# Substitutions in a minibinder against a bacterial response regulator

The target was a bacterial two-component system response regulator.

Target sequence: MTKKVLIVDDEQNIVTALEYLLGQSGYQVEVAQNGEEALAVVDSFAPDLVLLDVMMPRVNGYEVCRRLRERPEWRHVKIVMLSAKGREVEVSKGISLGADLYVVKPFSNTELVAQIDALLAGA

Starting binder sequence: SYLGRFKSKDPKAISFIRFMIEERYRWSPKDMLEITESNIKNNDFSDEDKDDLRSVVQQILDDVKAQ

Computed backbone of the complex, before any changes:
């Protein structure tokens, strides 16, 4: 069964790179360029994992995470947050809102894929 | 600088080269080349811009390798 990953990030170059990286790992990938789009795409795409940039205008990654966790039909979805901000308060906020993993930029691509593989393998 | 050598005026091409410069130490050379081809495939660049993108990315990779 091909696992589905939704990338939520407003920076097109990062999206292109992540889409390539995750596609090479055998994932079905969709993209949302902002938090509003992400919340709409989740219903139609039904992702197994959301790779979620924190710092987005209007509806940021924390708000997307919070809204996904409020809906019973999406509580099982793995949420990996990406952020340049890795201080304890930012990480704790993401985890407390229900993220399964918080990844600080810059990150190793190999490590990111391994972490996503582990989350989707039922870990 | 790599941007100084880049001939294209297409904002998407310029943005991509800037991204690859910033990312040059995080991606394997294979991944950088494949991401470049994905960017080319996903956009409607002229043949000249495609050649320019490939050339400048290869220069970046050659410089990283020489370190």
């Amino acid at each position: 069964m091909t696992k589905k990953v939704l990338i939520v990030d407003d920076e097109q170059n990062i999206v292109t790179a992540l889409e390539y990286l995750l596609g090479q790992s055998g994932y079905q990938v969709e993209v949302a360029q902002n938090g509003e789009e992400a919340l709409a795409v989740v219903d139609s795409f039904a992702p197994d994992l959301v790779l979620l940039d924190v710092m987005m205008p209007r509806v940021n990654g924390y708000e997307v995470c919070r809204r996904l966790r409020e809906r019973p039909e999406w509580r099982h979805v793995k949420i990996v947050m990406l952020s340049a901000k890795g201080r304890e308060v930012e990480v704790s906020k993401g985890i407390s809102l229900g993220a399964d993993l918080y990844v600080v930029k810059p990150f190793s691509n190999t490590e990111l894929v391994a972490q996503i593989d582990a989350l989707l393998a039922g870990a | 600088s790599y941007l100084g050598r880049f001939k294209s005026k297409d904002p998407k091409a310029i943005s991509f080269i800037r991204f690859m410069i910033e990312e040059r130490y995080r991606w394997s050379p294979k991944d950088m080349l494949e991401i470049t081809e994905s960017n080319i495939k996903n956009n409607d660049f002229s043949d000249e811009d495609k050649d320019d993108l490939r050339s400048v990315v290869q220069q970046i990779l050659d410089d990283v390798k020489a370190q």

All structures and binding outcomes here were computed predictions, and none was measured in an experiment.

## F16L

F16L was predicted to bind more weakly than its parent, the starting design. F16, on binder helix 1, only grazed target N13, yet with leucine the binder could not be placed reliably on the target. So marginal a contact did not explain the loss.

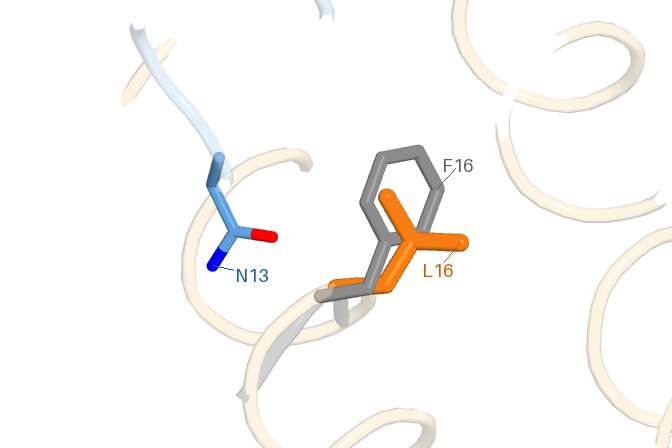
F16L overlaid on the parent's pose near target N13, with the old side chain gray, the new one orange and the target residue blue. In every panel, a dashed line is a polar contact in that particular model; the text counts only contacts that most of the models share.

## N39G/N42L

N39G/N42L seemed to diminish predicted affinity. Both asparagines, on binder helix 2, had brushed target T16, and the variant had no dependable bound arrangement. Glycine may have loosened the helix, but neither substitution was tried alone.

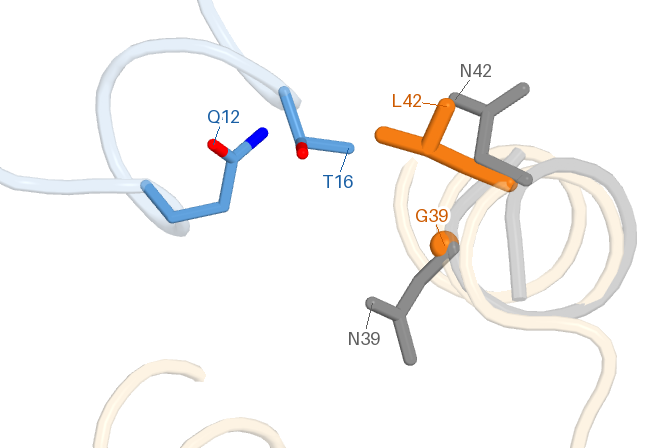
N39G/N42L overlaid on the parent's pose, with target Q12 and T16.

## F16Y/N42I

Computed affinity after F16Y/N42I stood below that of the parent. Binder F16 and N42 had made only glancing contact with target N13 and T16, respectively. The variant's placement was uncertain, leaving the cause unclear, and the starting design remained the parent.

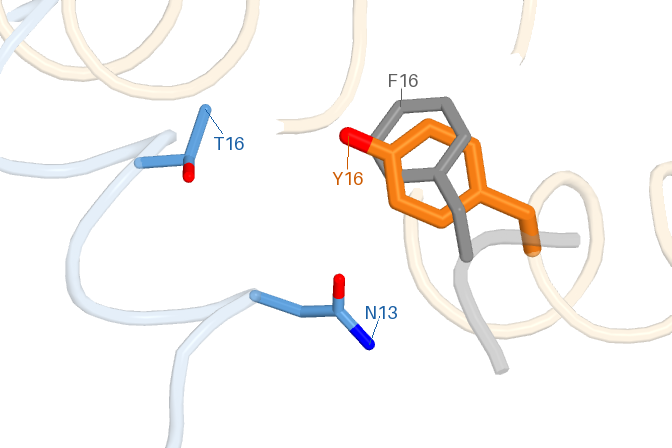
F16Y overlaid on the parent's pose, with target N13 and T16.

## E23Y

Following E23Y, the binder was expected to bind the target far more tightly. E23, on binder helix 1, had no lasting target contact, whereas tyrosine packed against target I14 and the target loop residues P106 and F107. Aromatic rings often sit well against proline and phenylalanine, so tyrosine probably suited this nonpolar patch better than a charged glutamate did.

Nearby, binder E22 gained contact with target P106. Binder W27 lost target L21 but settled against target F107 and hydrogen-bonded to its backbone. This variant became the parent.

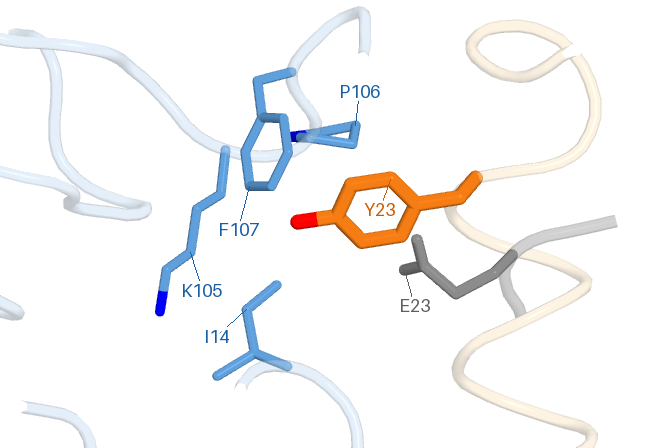
E23Y with target I14, K105, P106 and F107.

## Y23F/R26P

What Y23F/R26P did to modelled binding was reduce it greatly. Binder F23 still met target I14, P106 and F107, while P26 kept arginine's packing against target P106 and F107 and added S108. Packing therefore did not explain the drop. Either the missing hydroxyl or a proline distorting helix 1 could have contributed.

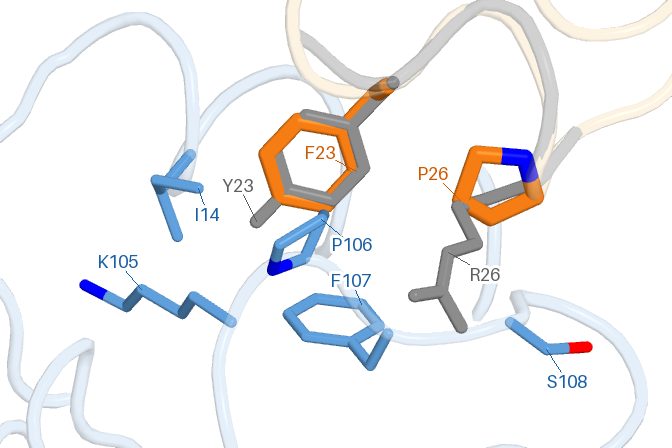
Y23F/R26P with target I14, K105, P106, F107 and S108.

## Y23I

Against the parent, Y23I was far weaker in predicted binding. Tyrosine had spanned target I14, P106 and F107, but isoleucine gave no well-defined complex. A shorter, branched side chain with neither ring nor hydroxyl probably could not fill the same role.

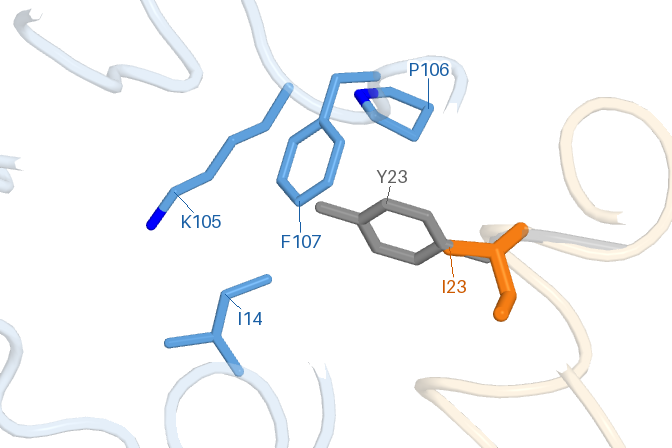
Y23I overlaid on the parent's pose, with target I14, K105, P106 and F107.

## F16Y

F16Y, made alone on the parent carrying Y23, seemed to leave predicted affinity intact. Both rings only skimmed target N13, suggesting that the added hydroxyl had room but found nothing useful to do. The parent kept F16.

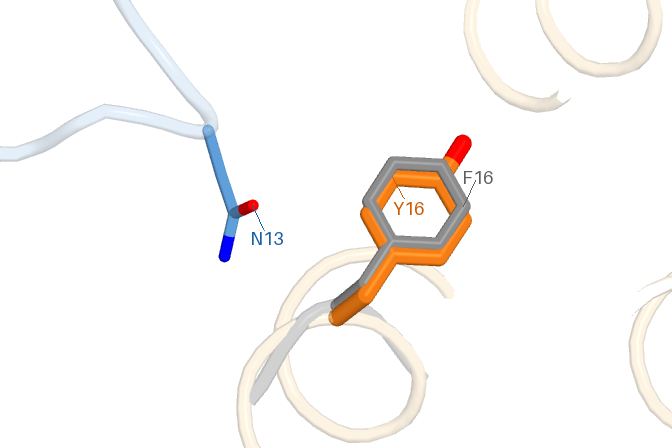
F16Y with target N13.

## F16H/E34F

Modelled affinity after F16H/E34F stood far below that of the parent. Binder F16 had grazed target N13, and E34, on binder helix 2, had rested against target Y20. The variant could not be positioned with confidence. Histidine's polarity or phenylalanine's bulk might have been responsible, but their effects could not be separated.

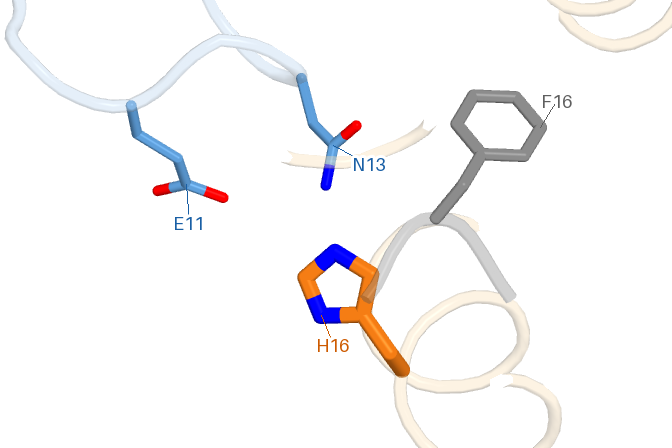
F16H overlaid on the parent's pose, with target E11 and N13.

## I35F

Following I35F, the binder was predicted to bind much less tightly. I35, on binder helix 2, had packed against target A17 and Y20, whereas phenylalanine met T16 and A17. Binder F19 also lost target A17, and binder D31 lost both its packing and its hydrogen bond with target Y20. The larger ring probably disturbed the close fit against the target helix, displacing neighboring contacts as well as its own.

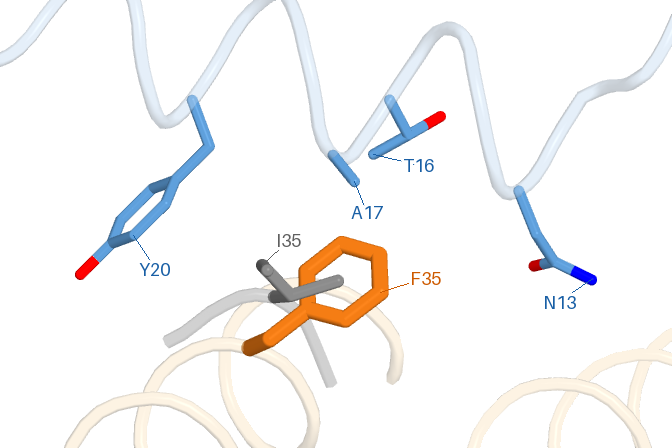
I35F with target N13, T16, A17 and Y20.

## Y23L

What Y23L did to computed binding was reduce it sharply. With leucine replacing the ring that had covered target I14, P106 and F107, no reliable binding mode emerged. As with isoleucine, hydrophobicity alone appeared insufficient at this position.

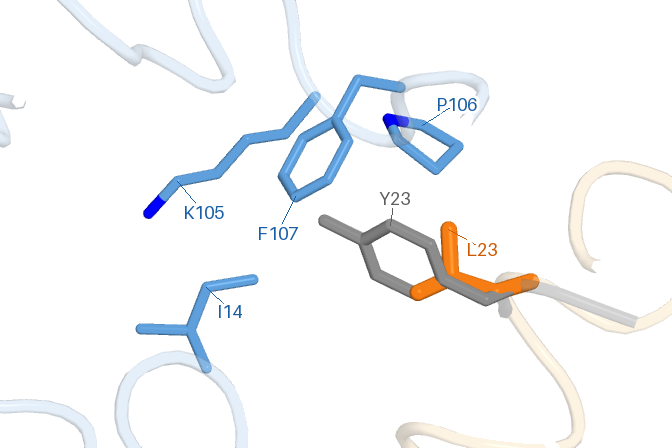
Y23L overlaid on the parent's pose, with target I14, K105, P106 and F107.

## E22L

E22L and the parent were about equivalent in predicted binding. Leucine, on binder helix 1, lay against target P106 as glutamate had, and binder W27 regained target L21. The proline contact apparently accepted either a charged or a nonpolar side chain. E22 was retained.

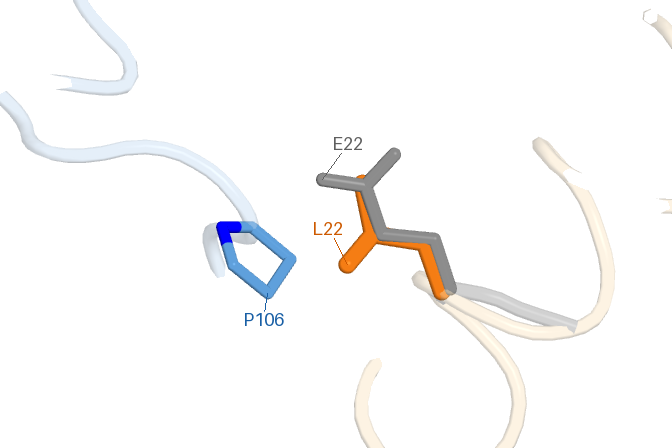
E22L with target P106.

## Y23F

Y23F alone seemed to diminish predicted affinity greatly. Phenylalanine preserved the packing against target I14, P106 and F107, and binder W27 even regained target L21. This variant isolated the tyrosine hydroxyl, which evidently mattered, and showed that a large loss did not require R26P. No hydrogen bond from that hydroxyl to the target had been identified, so the contacts left its role unexplained.

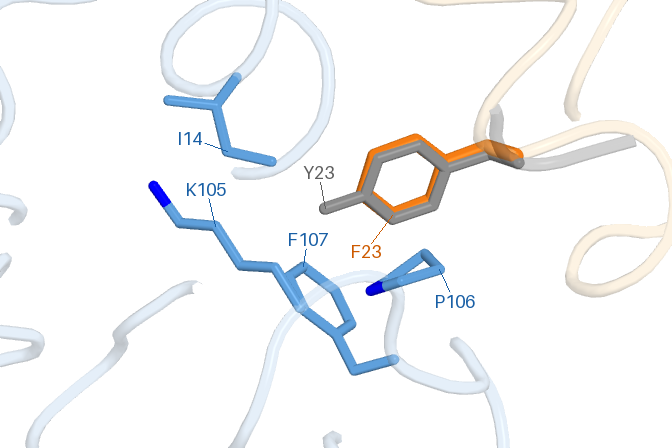
Y23F with target I14, K105, P106 and F107.

## E34G

Predicted affinity after E34G stood far above that of the parent. Glutamate had leaned against target Y20, which glycine hardly reached. Binder D31 lost its hydrogen bond to target Y20 and gained packing against target L21.

Removing the side chain may have let helix 2 settle more comfortably around target Y20, outweighing glycine's usual cost in a helix. That reading fitted the poor result of F16H/E34F, although the pair could not prove it. E34G joined E23Y in the parent.

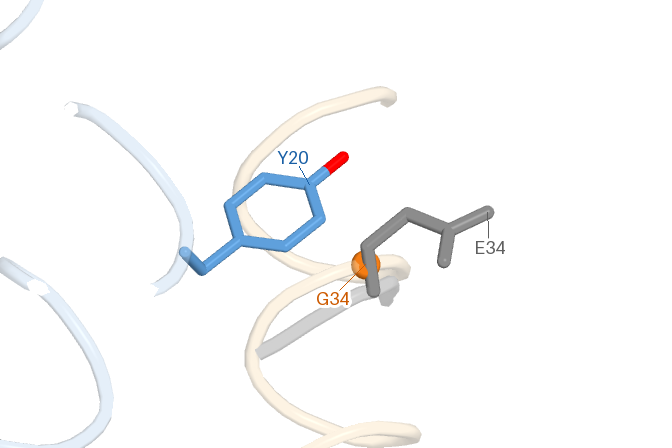
E34G with target Y20.

## F19Q

Following F19Q, the binder was expected to hold the target far less tightly. F19, on binder helix 1, had covered target N13, I14 and A17, and glutamine left the complex poorly defined. A flexible polar amide was probably a poor replacement for a broad nonpolar face.

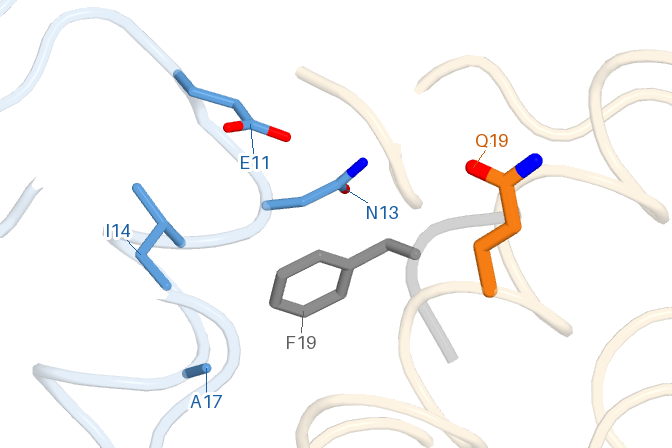
F19Q overlaid on the parent's pose, with target E11, N13, I14 and A17.

## I35E

What I35E did to modelled binding was reduce it severely. Isoleucine had fitted against target A17 and Y20, while glutamate yielded no trustworthy placement. Burying a charge there was probably costly. Together with I35F, this suggested that the position needed both nonpolar character and modest size.

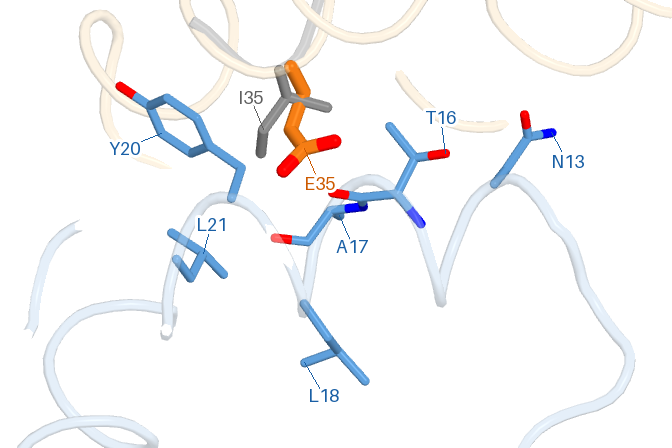
I35E overlaid on the parent's pose, with target residues including A17, Y20 and L21.

## D31E/S38A

Against the parent, D31E/S38A was stronger in predicted binding. Both sites lay on binder helix 2. D31 had packed against target Y20 and L21 and hydrogen-bonded to target N109. The longer glutamate kept that bond while packing against L21 and N109 instead. Binder S38 had only brushed target T16 and Y20, whereas alanine sat against Y20.

Glutamate's reach could have helped, as could alanine's nonpolar surface and preference for helices, but neither substitution was isolated. Both were carried forward.

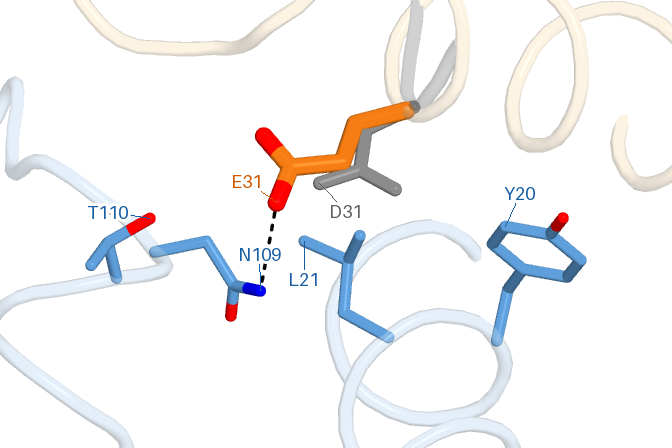
D31E with target Y20, L21, N109 and T110.

## R26H/K41A

R26H/K41A seemed to leave computed affinity intact. Histidine, on binder helix 1, kept arginine's packing against target P106 and F107 but lacked its hydrogen bond to the P106 backbone. Position 41, on binder helix 2, had no persistent target contact with either side chain. The hydrogen bond appeared dispensable, unless K41A offset its loss, and the parent stayed unchanged.

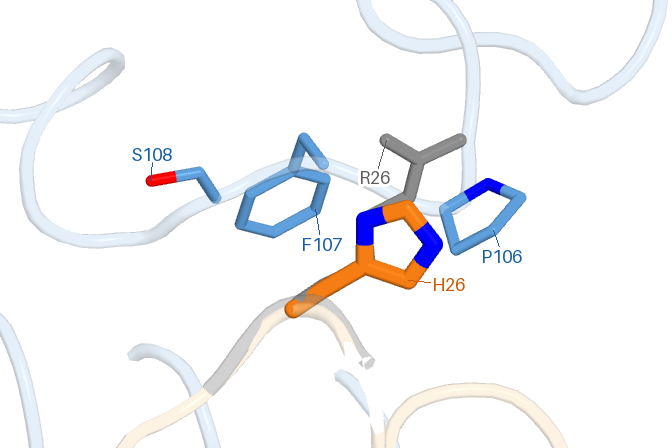
R26H with target P106, F107 and S108.

## E23Y/D31E/E34G/S38A

The best design overall carried E23Y/D31E/E34G/S38A. It was predicted to bind far better than the starting design, and its interface was modelled with confidence.

Final binder sequence: SYLGRFKSKDPKAISFIRFMIEYRYRWSPKEMLGITEANIKNNDFSDEDKDDLRSVVQQILDDVKAQ

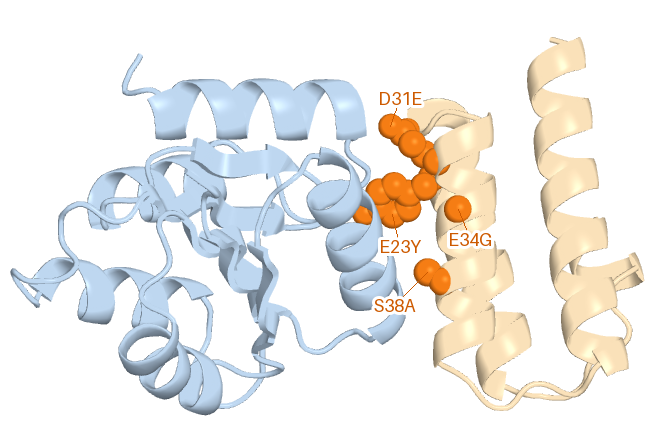
The whole final complex, with the target pale blue, the binder pale orange and side chains that differ from the start as orange spheres.

## What the target wanted from a binder

The predictions favored a largely nonpolar binder face covering the target helix from N13 to L21 and the target loop around P106 and F107. Aromatic binder residues carried much of it. F19 lay on target N13, I14 and A17, and Y23 on target P106 and F107. Binder W27, never varied, bridged helix and loop and hydrogen-bonded to the backbone of target F107. Position 23 favored tyrosine over every alternative tried, even phenylalanine.

On binder helix 2, the predictions favored isoleucine at 35 against target A17, Y20 and L21, and glycine at 34 beside target Y20. As a pair, they also favored alanine at 38 against that same ring and glutamate at 31, hydrogen-bonded to target N109. Binder S15, also never varied, supplied hydrogen bonds to target N13.

Binder positions 22, 26 and 41 tolerated E22L and R26H/K41A without predicted gain, and position 16 accepted tyrosine, although leucine there had set back the starting design. The changes to avoid were polar or charged replacements for binder F19 and I35, a bulky ring at 35, and any replacement of Y23 among those tried, including the loss of its hydroxyl alone.